The target is a DUF952 domain-containing protein from Demequina.

Target sequence: MTILHVTRRTDWEAGRDAGSYELSGRDLTLADEGFIHFSYPHQCAATAARIWPDQPADLVVLVVDEEKARGAGVEVVDEGSTELFPHLYGALLPAWVDDVLPATWVEGAFTW

Starting antibody Fv, numbered sequentially along each chain: VH: QVQLVQSGGGVVQPGRSLKLSCLASGYKSNSYDMNWVKQRPGRGLEWIGRIDMLDGATHYNQDFKDRFTISRDKSKNTLYLQMNSLRPEDTAVYYCARDQGYRKEDWGQGTLVTVSS VL: DIQMTQSPSTLSASVGDRVTITCKASENIKTRLSWYQQKPGKAPKLLIYGASKLQTGVPSRFSGSGSGTDFTLTISSLQPDDFATYYCGQRYSFTNTFGQGTKVEVK

Backbone model:
């Protein structure tokens, strides 16, 4: 199943270059949260609007096949209070990222 | 350094209202859930409900939904339980608890509410 | 709502005993079950999450097993600090539920 993570381009590039992406969400680390926040494709736009209401221009969408993470022994767990979202319980390795899509805001809608 | 500090308990007469507070500190994110849990003297744990601290969405145990309301103030990092039309069976310790995924939970110290004429 | 049934309700044991507590869910909850320890006057303490995973700082004499509907908490060699009430709780649905509790007391 494809899962998506929205982050700043520079934050992704730092994690890629280090061989390990360890941020969980906007200004949060994996260590702070215990997991990395992901979304399914149908959840991505609404989640981005909620987390990034200031609509910055430098966001990217990391496209991940959750089976690559699971194959390496890292849990992906569906959790949430009103809607279930995939949570990655470990660092994201660059090898698991199938694509990095630039994102834009079109009339307030997150587009990727 | 995560801490949940509860307040607002006490002795009240039947039919009155009471609002409990739970102050959260040491958390960097508001993307977590807060819960209220009731425990009557000598009895087990009973989940009252949950609020998503980010979007304010709530879920309730149906037994409490008509008299109890969960809310939060994001700017003060404070969770509330509004309890109306209190009855003697509402005498209990009330806990707030924080969920950050299924692996992390933090619990407040509990607040005693006594409903007595 | 998913009902959680614990057994036994009360258990008398001596230091050194193996203690087994069971929890049955009314529906398949996969492994989304937690075990809690509570001592008088204190908040519950998370012991085990995900049915079998020990929380940081919990002694290794505690273990959990099971999946689906049937779950077990085991204390391999009971210590004086382990006399307490134990709860299971499910976190699978949007409405949380607890078992009724198991009091482990001195024989």
């Amino acid at each position: 199943m494809t899962i998506l993570h929205v982050t700043r381009r520079t934050d992704w590039e730092a994690g890629r270059d280090a061989g390990s992406y360890e941020l969980s969400g906007r200004d949060l680390t994996l260590a702070d949260e215990g997991f990395i926040h992901f979304s399914y494709p149908h959840q991505c736009a609404a989640t981005a609007a909620r987390i990034w209401p200031d609509q910055p221009a430098d966001l990217v969408v990391l496209v991940v096949d959750e089976e690559k993470a699971r194959g390496a022994g890292v849990e992906v767990v569906d959790e949430g209070s009103t809607e279930l979202f995939p949570h990655l319980y470990g660092a994201l390795l660059p090898a698991w990222v199938d694509d990095v899509l630039p994102a834009t805001w079109v009339e307030g809608a997150f587009t990727w | 350094q995560v801490q949940l500090v509860q307040s607002g308990g006490g002795v009240v007469q039947p039919g009155r209202s009471l609002k409990l507070s739970c102050l959260a500190s040491g958390y960097k994110s508001n993307s977590y859930d807060m819960n209220w849990v009731k425990q009557r003297p000598g009895r087990g744990l009973e989940w009252i409900g949950r609020i998503d601290m980010l979007d304010g969405a709530t879920h309730y145990n149906q037994d409490f939904k008509d008299r109890f309301t969960i809310s939060r103030d994001k700017s003060k990092n404070t969770l509330y339980l509004q309890m109306n039309s209190l009855r003697p069976e509402d005498t209990a310790v009330y806990y707030c608890a924080r969920d950050q995924g299924y692996r992390k939970e933090d619990w407040g110290q509990g607040t005693l509410v006594t409903v007595s004429s | 709502d998913i009902q959680m049934t614990q057994s036994p309700s009360t258990l008398s044991a001596s230091v050194g005993d193996r203690v087994t507590i069971t929890c049955k869910a009314s529906e398949n909850i996969k492994t989304r079950l937690s075990w809690y320890q509570q001592k008088p006057g204190k908040a519950p303490k998370l012991l085990i999450y995900g049915a079998s995973k020990l929380q940081t700082g919990v002694p290794s004499r505690f273990s959990g097993s099971g999946s689906g509907t049937d779950f077990t908490l085991t204390i391999s060699s009971l210590q004086p600090d382990d006399f307490a009430t134990y709860y299971c709780g499910q976190r699978y649905s949007f409405t949380n539920t607890f078992g009724q509790g198991t009091k482990v007391e001195v024989k």

All structures and binding changes here are computed predictions, not measurements.

## Variant 1

Problem: Heavy-chain L54 grazes target R50. In CDR-H3, Y102 hydrogen-bonds to target E75 and packs against V77, E79 and Y89, while R103 forms a salt bridge with E75 and rests on Y89. What does L54E/Y102R/R103Y do?

Solution: It is predicted to be damaging, with no reliable binding pose. The swap probably disrupts the contacts around target E75, though L54E may share the blame.

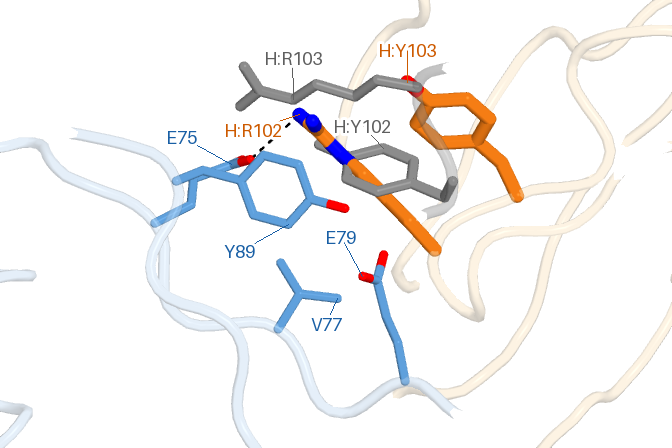
Heavy-chain Y102R/R103Y near target E75, V77, E79 and Y89, with old side chains gray, new ones orange and target residues blue. Only one of the repeated predictions is pictured each time, with dashes for its possible hydrogen bonds; the text follows the consensus of the predictions, so the two can differ.

## Variant 2

Problem: Heavy-chain D55, in CDR-H2, only brushes target R50 and T82. How does D55F fare?

Solution: The mutation is predicted to be advantageous and joins the incumbent. F55 packs against target R50. In this background, an aromatic ring beside arginine may outweigh the hydrogen bonds to target S81 that heavy-chain D52 and H59 lose.

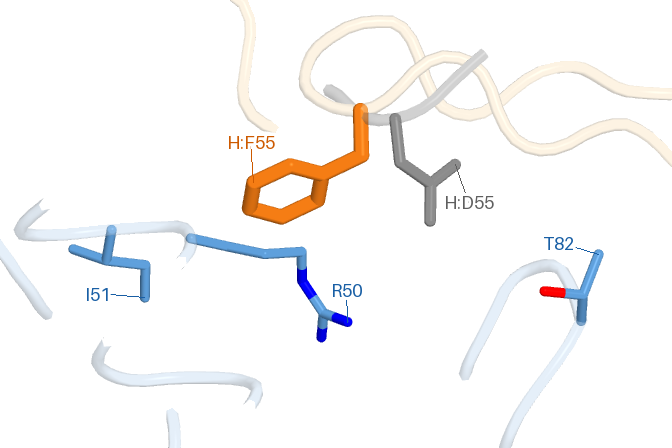
Heavy-chain D55F near target R50, I51 and T82.

## Variant 3

Problem: Heavy-chain S29 hydrogen-bonds to target E33, F55 packs on target R50, and R103 engages E75 and Y89. Light-chain F94 lies across target S81 to L84. What follows from heavy-chain S29I/F55W/R103Y with light-chain F94Q?

Solution: This set is predicted to be severely damaging, and no dependable pose emerges. A hydrogen bond, a salt bridge and aromatic packing are all put at risk, so the cause cannot be isolated.

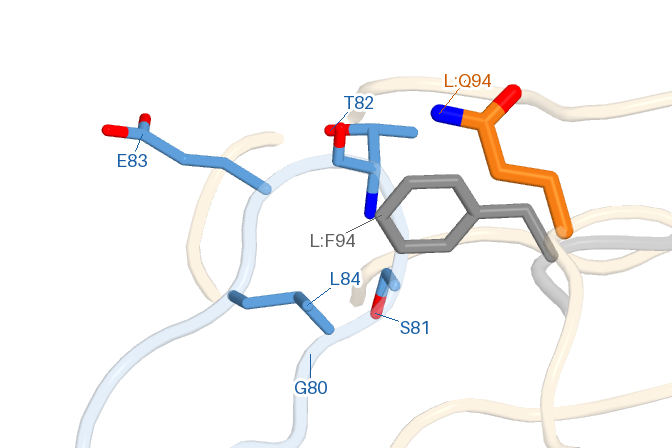
Light-chain F94Q, overlaid on the incumbent's pose, near target G80 to L84.

## Variant 4

Problem: Heavy-chain S29 and S31 hydrogen-bond to target E33, D33 hydrogen-bonds to target S81, and H59 skims S81 and T82. What is the effect of S29F/S31H/D33G/H59T?

Solution: The variant is predicted to be highly damaging, and its placement is uncertain. Removing several polar anchors from CDR-H1 together may be responsible.

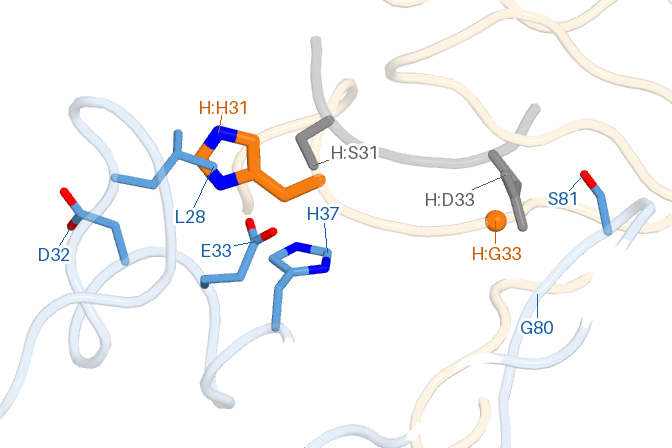
Heavy-chain S31H/D33G near target L28, E33, H37 and S81.

## Variant 5

Problem: Light-chain R32, in CDR-L1, hydrogen-bonds to the backbone of target D78. How does R32S compare with the incumbent?

Solution: This one mutation is predicted to be very damaging, leaving no trustworthy pose. Serine is probably too short to reach that backbone, and it gives up a positive charge near an acidic strand.

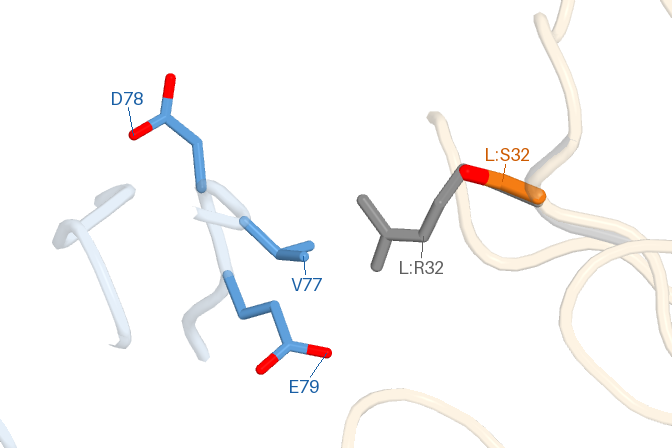
Light-chain R32S, overlaid on the incumbent's pose, near target V77, D78 and E79.

## Variant 6

Problem: Heavy-chain S31 hydrogen-bonds to target E33, while heavy-chain L54 and light-chain N96 make no lasting target contact. What comes of heavy-chain S31F/L54F with light-chain N96S?

Solution: Together they are predicted to be strongly damaging. F31 cannot supply serine's hydrogen bond, but without a credible pose the cause remains open.

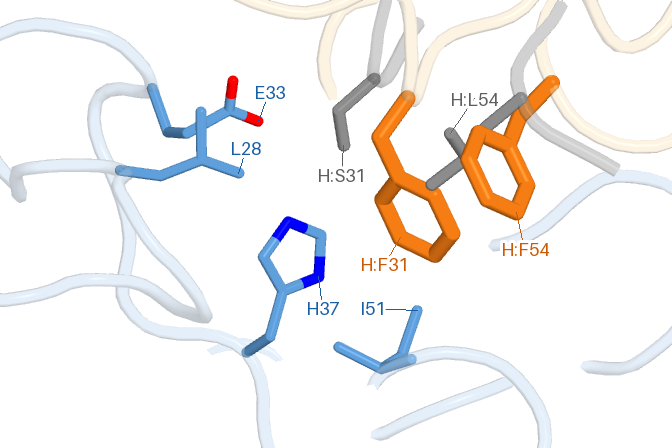
Heavy-chain S31F/L54F near target L28, E33, H37 and I51.

## Variant 7

Problem: Heavy-chain S31 still hydrogen-bonds to target E33. What does S31D do alone?

Solution: Aspartate is predicted to be severely damaging, again without a reliable pose. Its negative charge probably repels target E33.

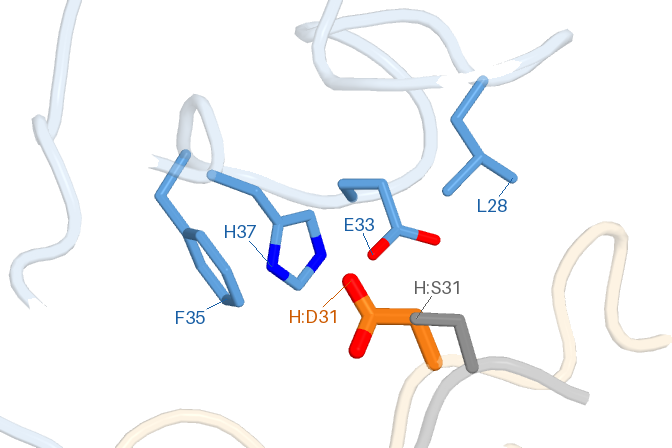
Heavy-chain S31D, overlaid on the incumbent's pose, near target L28, E33, F35 and H37.

## Variant 8

Problem: Heavy-chain S31 and D33 hydrogen-bond to target E33 and S81, respectively. Heavy-chain L54 and light-chain T95 have no persistent target contacts. How does heavy-chain S31F/D33L/L54F with light-chain T95D fare?

Solution: The combination is predicted to be advantageous, and all four mutations enter the incumbent. F31 packs against target L28, H37 and I51, L33 against G80 and S81, and F54 against R50 and I51. Light-chain D95 stays out of contact, and light-chain R32 loses its bond to target D78.

The added nonpolar packing plausibly outweighs the lost hydrogen bonds. Since S31F/L54F also appears in variant 6, its value seems to depend on the accompanying mutations.

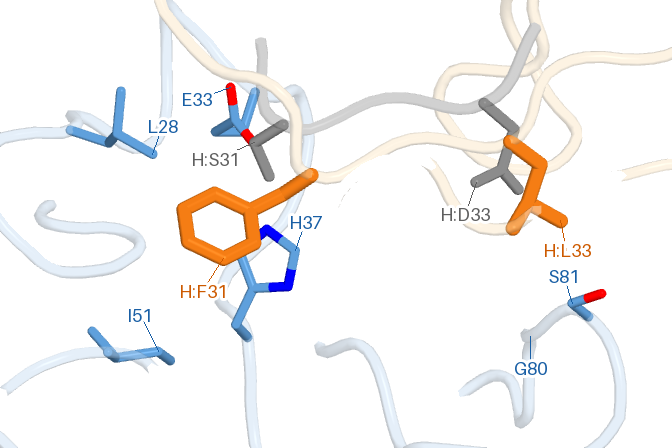
Heavy-chain S31F/D33L near target L28, H37, I51, G80 and S81.

## Variant 9

Problem: Heavy-chain D99, in CDR-H3, has no stable contact with the target. What does D99E do?

Solution: The longer side chain is predicted to be advantageous and is carried forward. E99 makes no stable contact either, but heavy-chain Q100 and K104 gain hydrogen bonds to the backbone of target D32. The benefit may be indirect, through a shift in the loop.

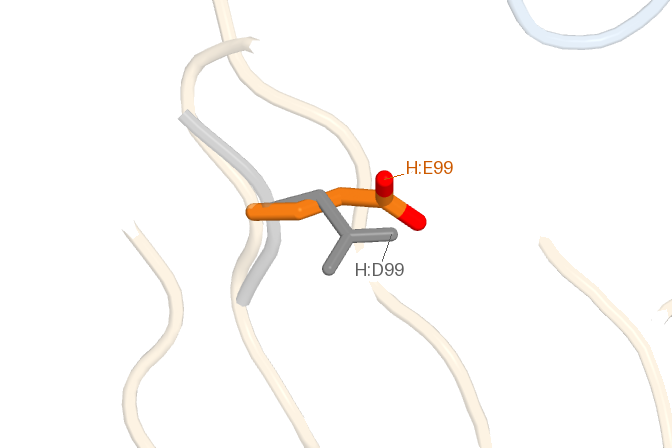
Heavy-chain D99E, with no target residue close enough to draw.

## Variant 10

Problem: Heavy-chain Y102 hydrogen-bonds to target E75, packs on V77, E79 and Y89, and uses its backbone to bond with E79 and Y89. What happens with Y102L?

Solution: Leucine is predicted to be highly damaging. It keeps the packing partners and backbone bonds but loses the hydrogen bond to E75, which suggests that nonpolar bulk is not enough here.

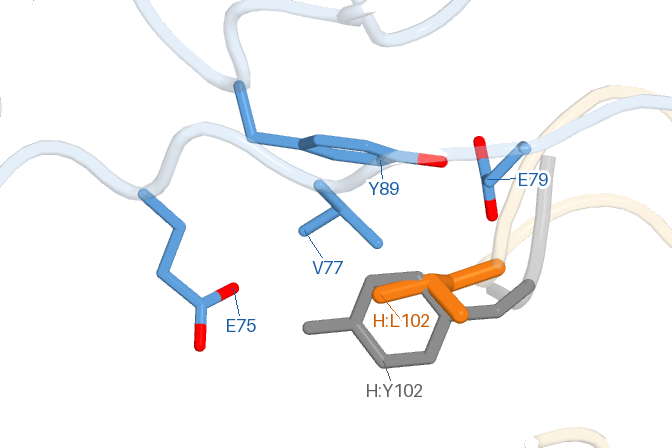
Heavy-chain Y102L near target E75, V77, E79 and Y89.

## Variant 11

Problem: Heavy-chain F55 packs on target R50 and bonds to it through its own backbone. Heavy-chain E105 and light-chain N96 lack consistent target contacts. What results from heavy-chain F55D/E105T with light-chain N96S?

Solution: The trio is predicted to be advantageous and is adopted into the incumbent. The restored D55 only grazes target R50, and neither T105 nor S96 holds a contact. Elsewhere, heavy-chain R50 gains a hydrogen bond to target S81, Q100 packs on target F35, and S29 on target L28, while a few other contacts lapse.

The gain may come from this rearrangement, and no single mutation can be credited. F55 appears dispensable here, perhaps because F54 now covers target R50.

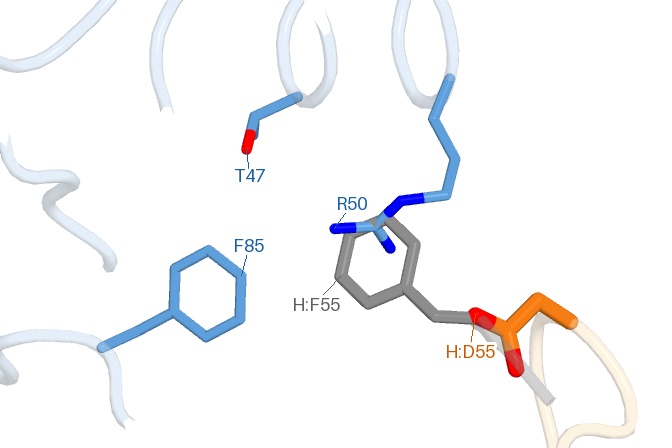
Heavy-chain F55D near target T47, R50 and F85.

## Variant 12

Problem: Light-chain F94, in CDR-L3, packs along the target loop from G80 to L84. How does F94I fare?

Solution: Isoleucine is predicted to be very damaging. It retains target T82, E83 and L84 but loses G80 and S81, and heavy-chain R50 loses a hydrogen bond to S81. A broad, flat ring probably covers this loop better than a branched side chain.

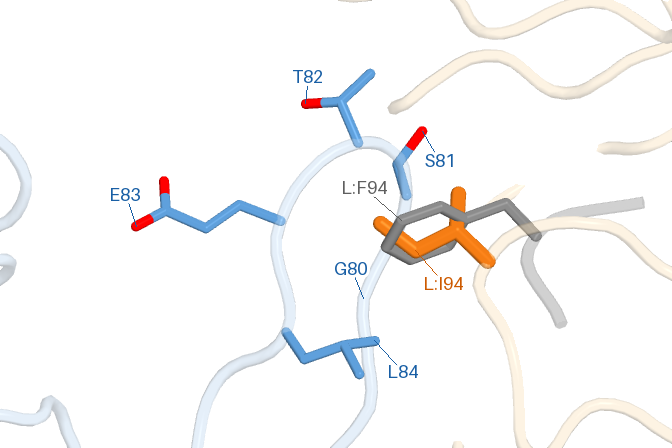
Light-chain F94I near target G80 to L84.

## Variant 13

Problem: Heavy-chain Y102 still bonds to target E75 and engages V77, E79 and Y89. What is the effect of Y102F, which removes only the hydroxyl?

Solution: The change is predicted to be severely damaging. F102 keeps only its packing and backbone bond with target E79. As with leucine, the E75 bond is gone, pointing to the hydroxyl as an anchor.

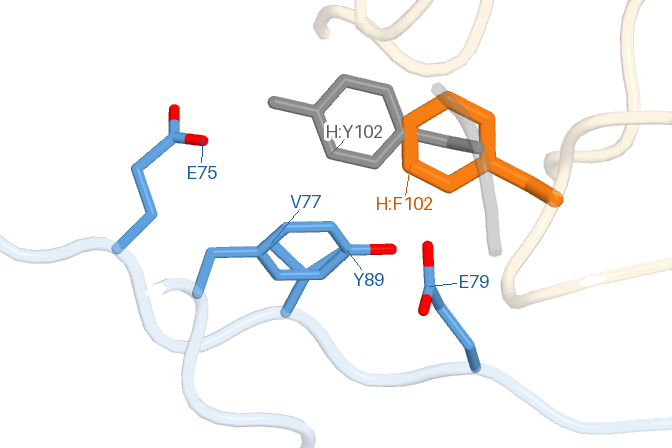
Heavy-chain Y102F near target E75, V77, E79 and Y89.

## Variant 14

Problem: Heavy-chain Y102 meets target E75 with its hydroxyl and V77, E79 and Y89 with its ring. What does Y102A do?

Solution: Alanine is predicted to be strongly damaging. Only the backbone bond to target E79 survives at this position. New contacts elsewhere, including a salt bridge from heavy-chain D55 to target R50, apparently cannot compensate.

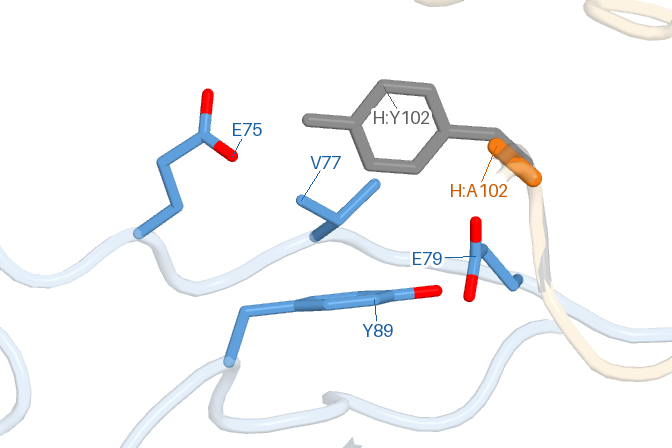
Heavy-chain Y102A near target E75, V77, E79 and Y89.

## Variant 15

Problem: Heavy-chain F31 packs against target L28 and I51. How does F31Y compare?

Solution: Tyrosine is predicted to be tolerated, with essentially no change, so the incumbent stays. Y31 packs on the same residues, and heavy-chain D55 gains a salt bridge to target R50. The ring seems to do the work, with the hydroxyl adding little.

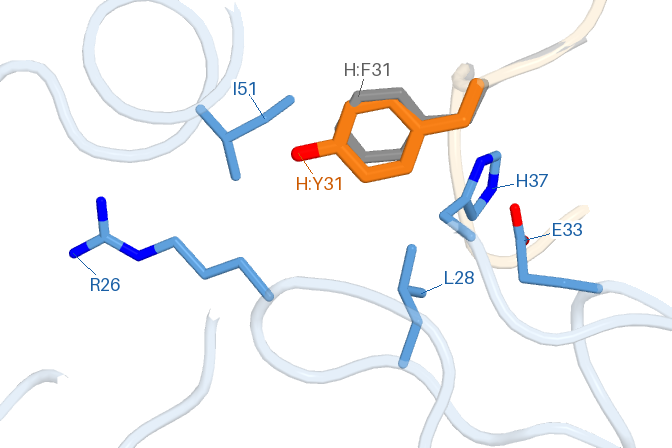
Heavy-chain F31Y near target L28, E33, H37 and I51.

## What the target wants

The best design is variant 11, predicted to bind far better than the start and modelled with a confident interface. It carries heavy-chain S31F/D33L/L54F/D99E/E105T and light-chain T95D/N96S.

Final sequence: VH: QVQLVQSGGGVVQPGRSLKLSCLASGYKSNFYLMNWVKQRPGRGLEWIGRIDMFDGATHYNQDFKDRFTISRDKSKNTLYLQMNSLRPEDTAVYYCAREQGYRKTDWGQGTLVTVSS VL: DIQMTQSPSTLSASVGDRVTITCKASENIKTRLSWYQQKPGKAPKLLIYGASKLQTGVPSRFSGSGSGTDFTLTISSLQPDDFATYYCGQRYSFDSTFGQGTKVEVK

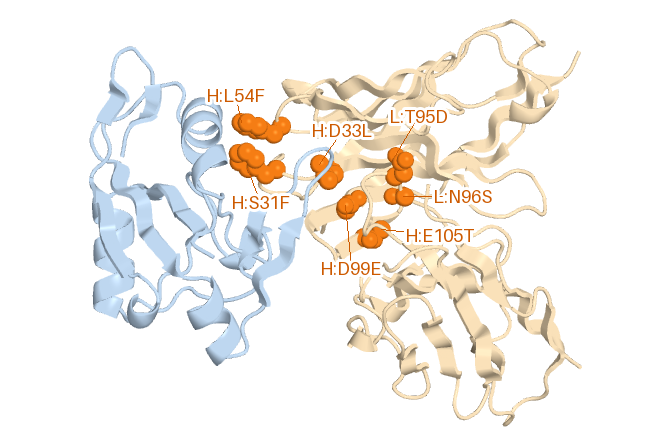
The final complex, with the target pale blue, the binder pale orange and side chains that differ from the start as orange spheres.

The predictions favor tyrosine at heavy-chain 102, bonding to target E75 and packing on V77, E79 and Y89, with heavy-chain R103 and light-chain K53 supplying positive charge to E75. They favor phenylalanine at light-chain 94 across the target's G80 to L84 loop, where heavy-chain L33 and R50 also meet S81.

Around target L28, R50 and I51, they favor aromatic rings at heavy-chain 31 and 54, though only with suitable accompanying mutations. Heavy-chain K28, S29 and Q100 provide polar partners for target D32 and E33, and glutamate is preferred to aspartate at heavy-chain 99.

They argue against aspartate at heavy-chain 31, leucine, phenylalanine or alanine at heavy-chain 102, isoleucine at light-chain 94 and serine at light-chain 32.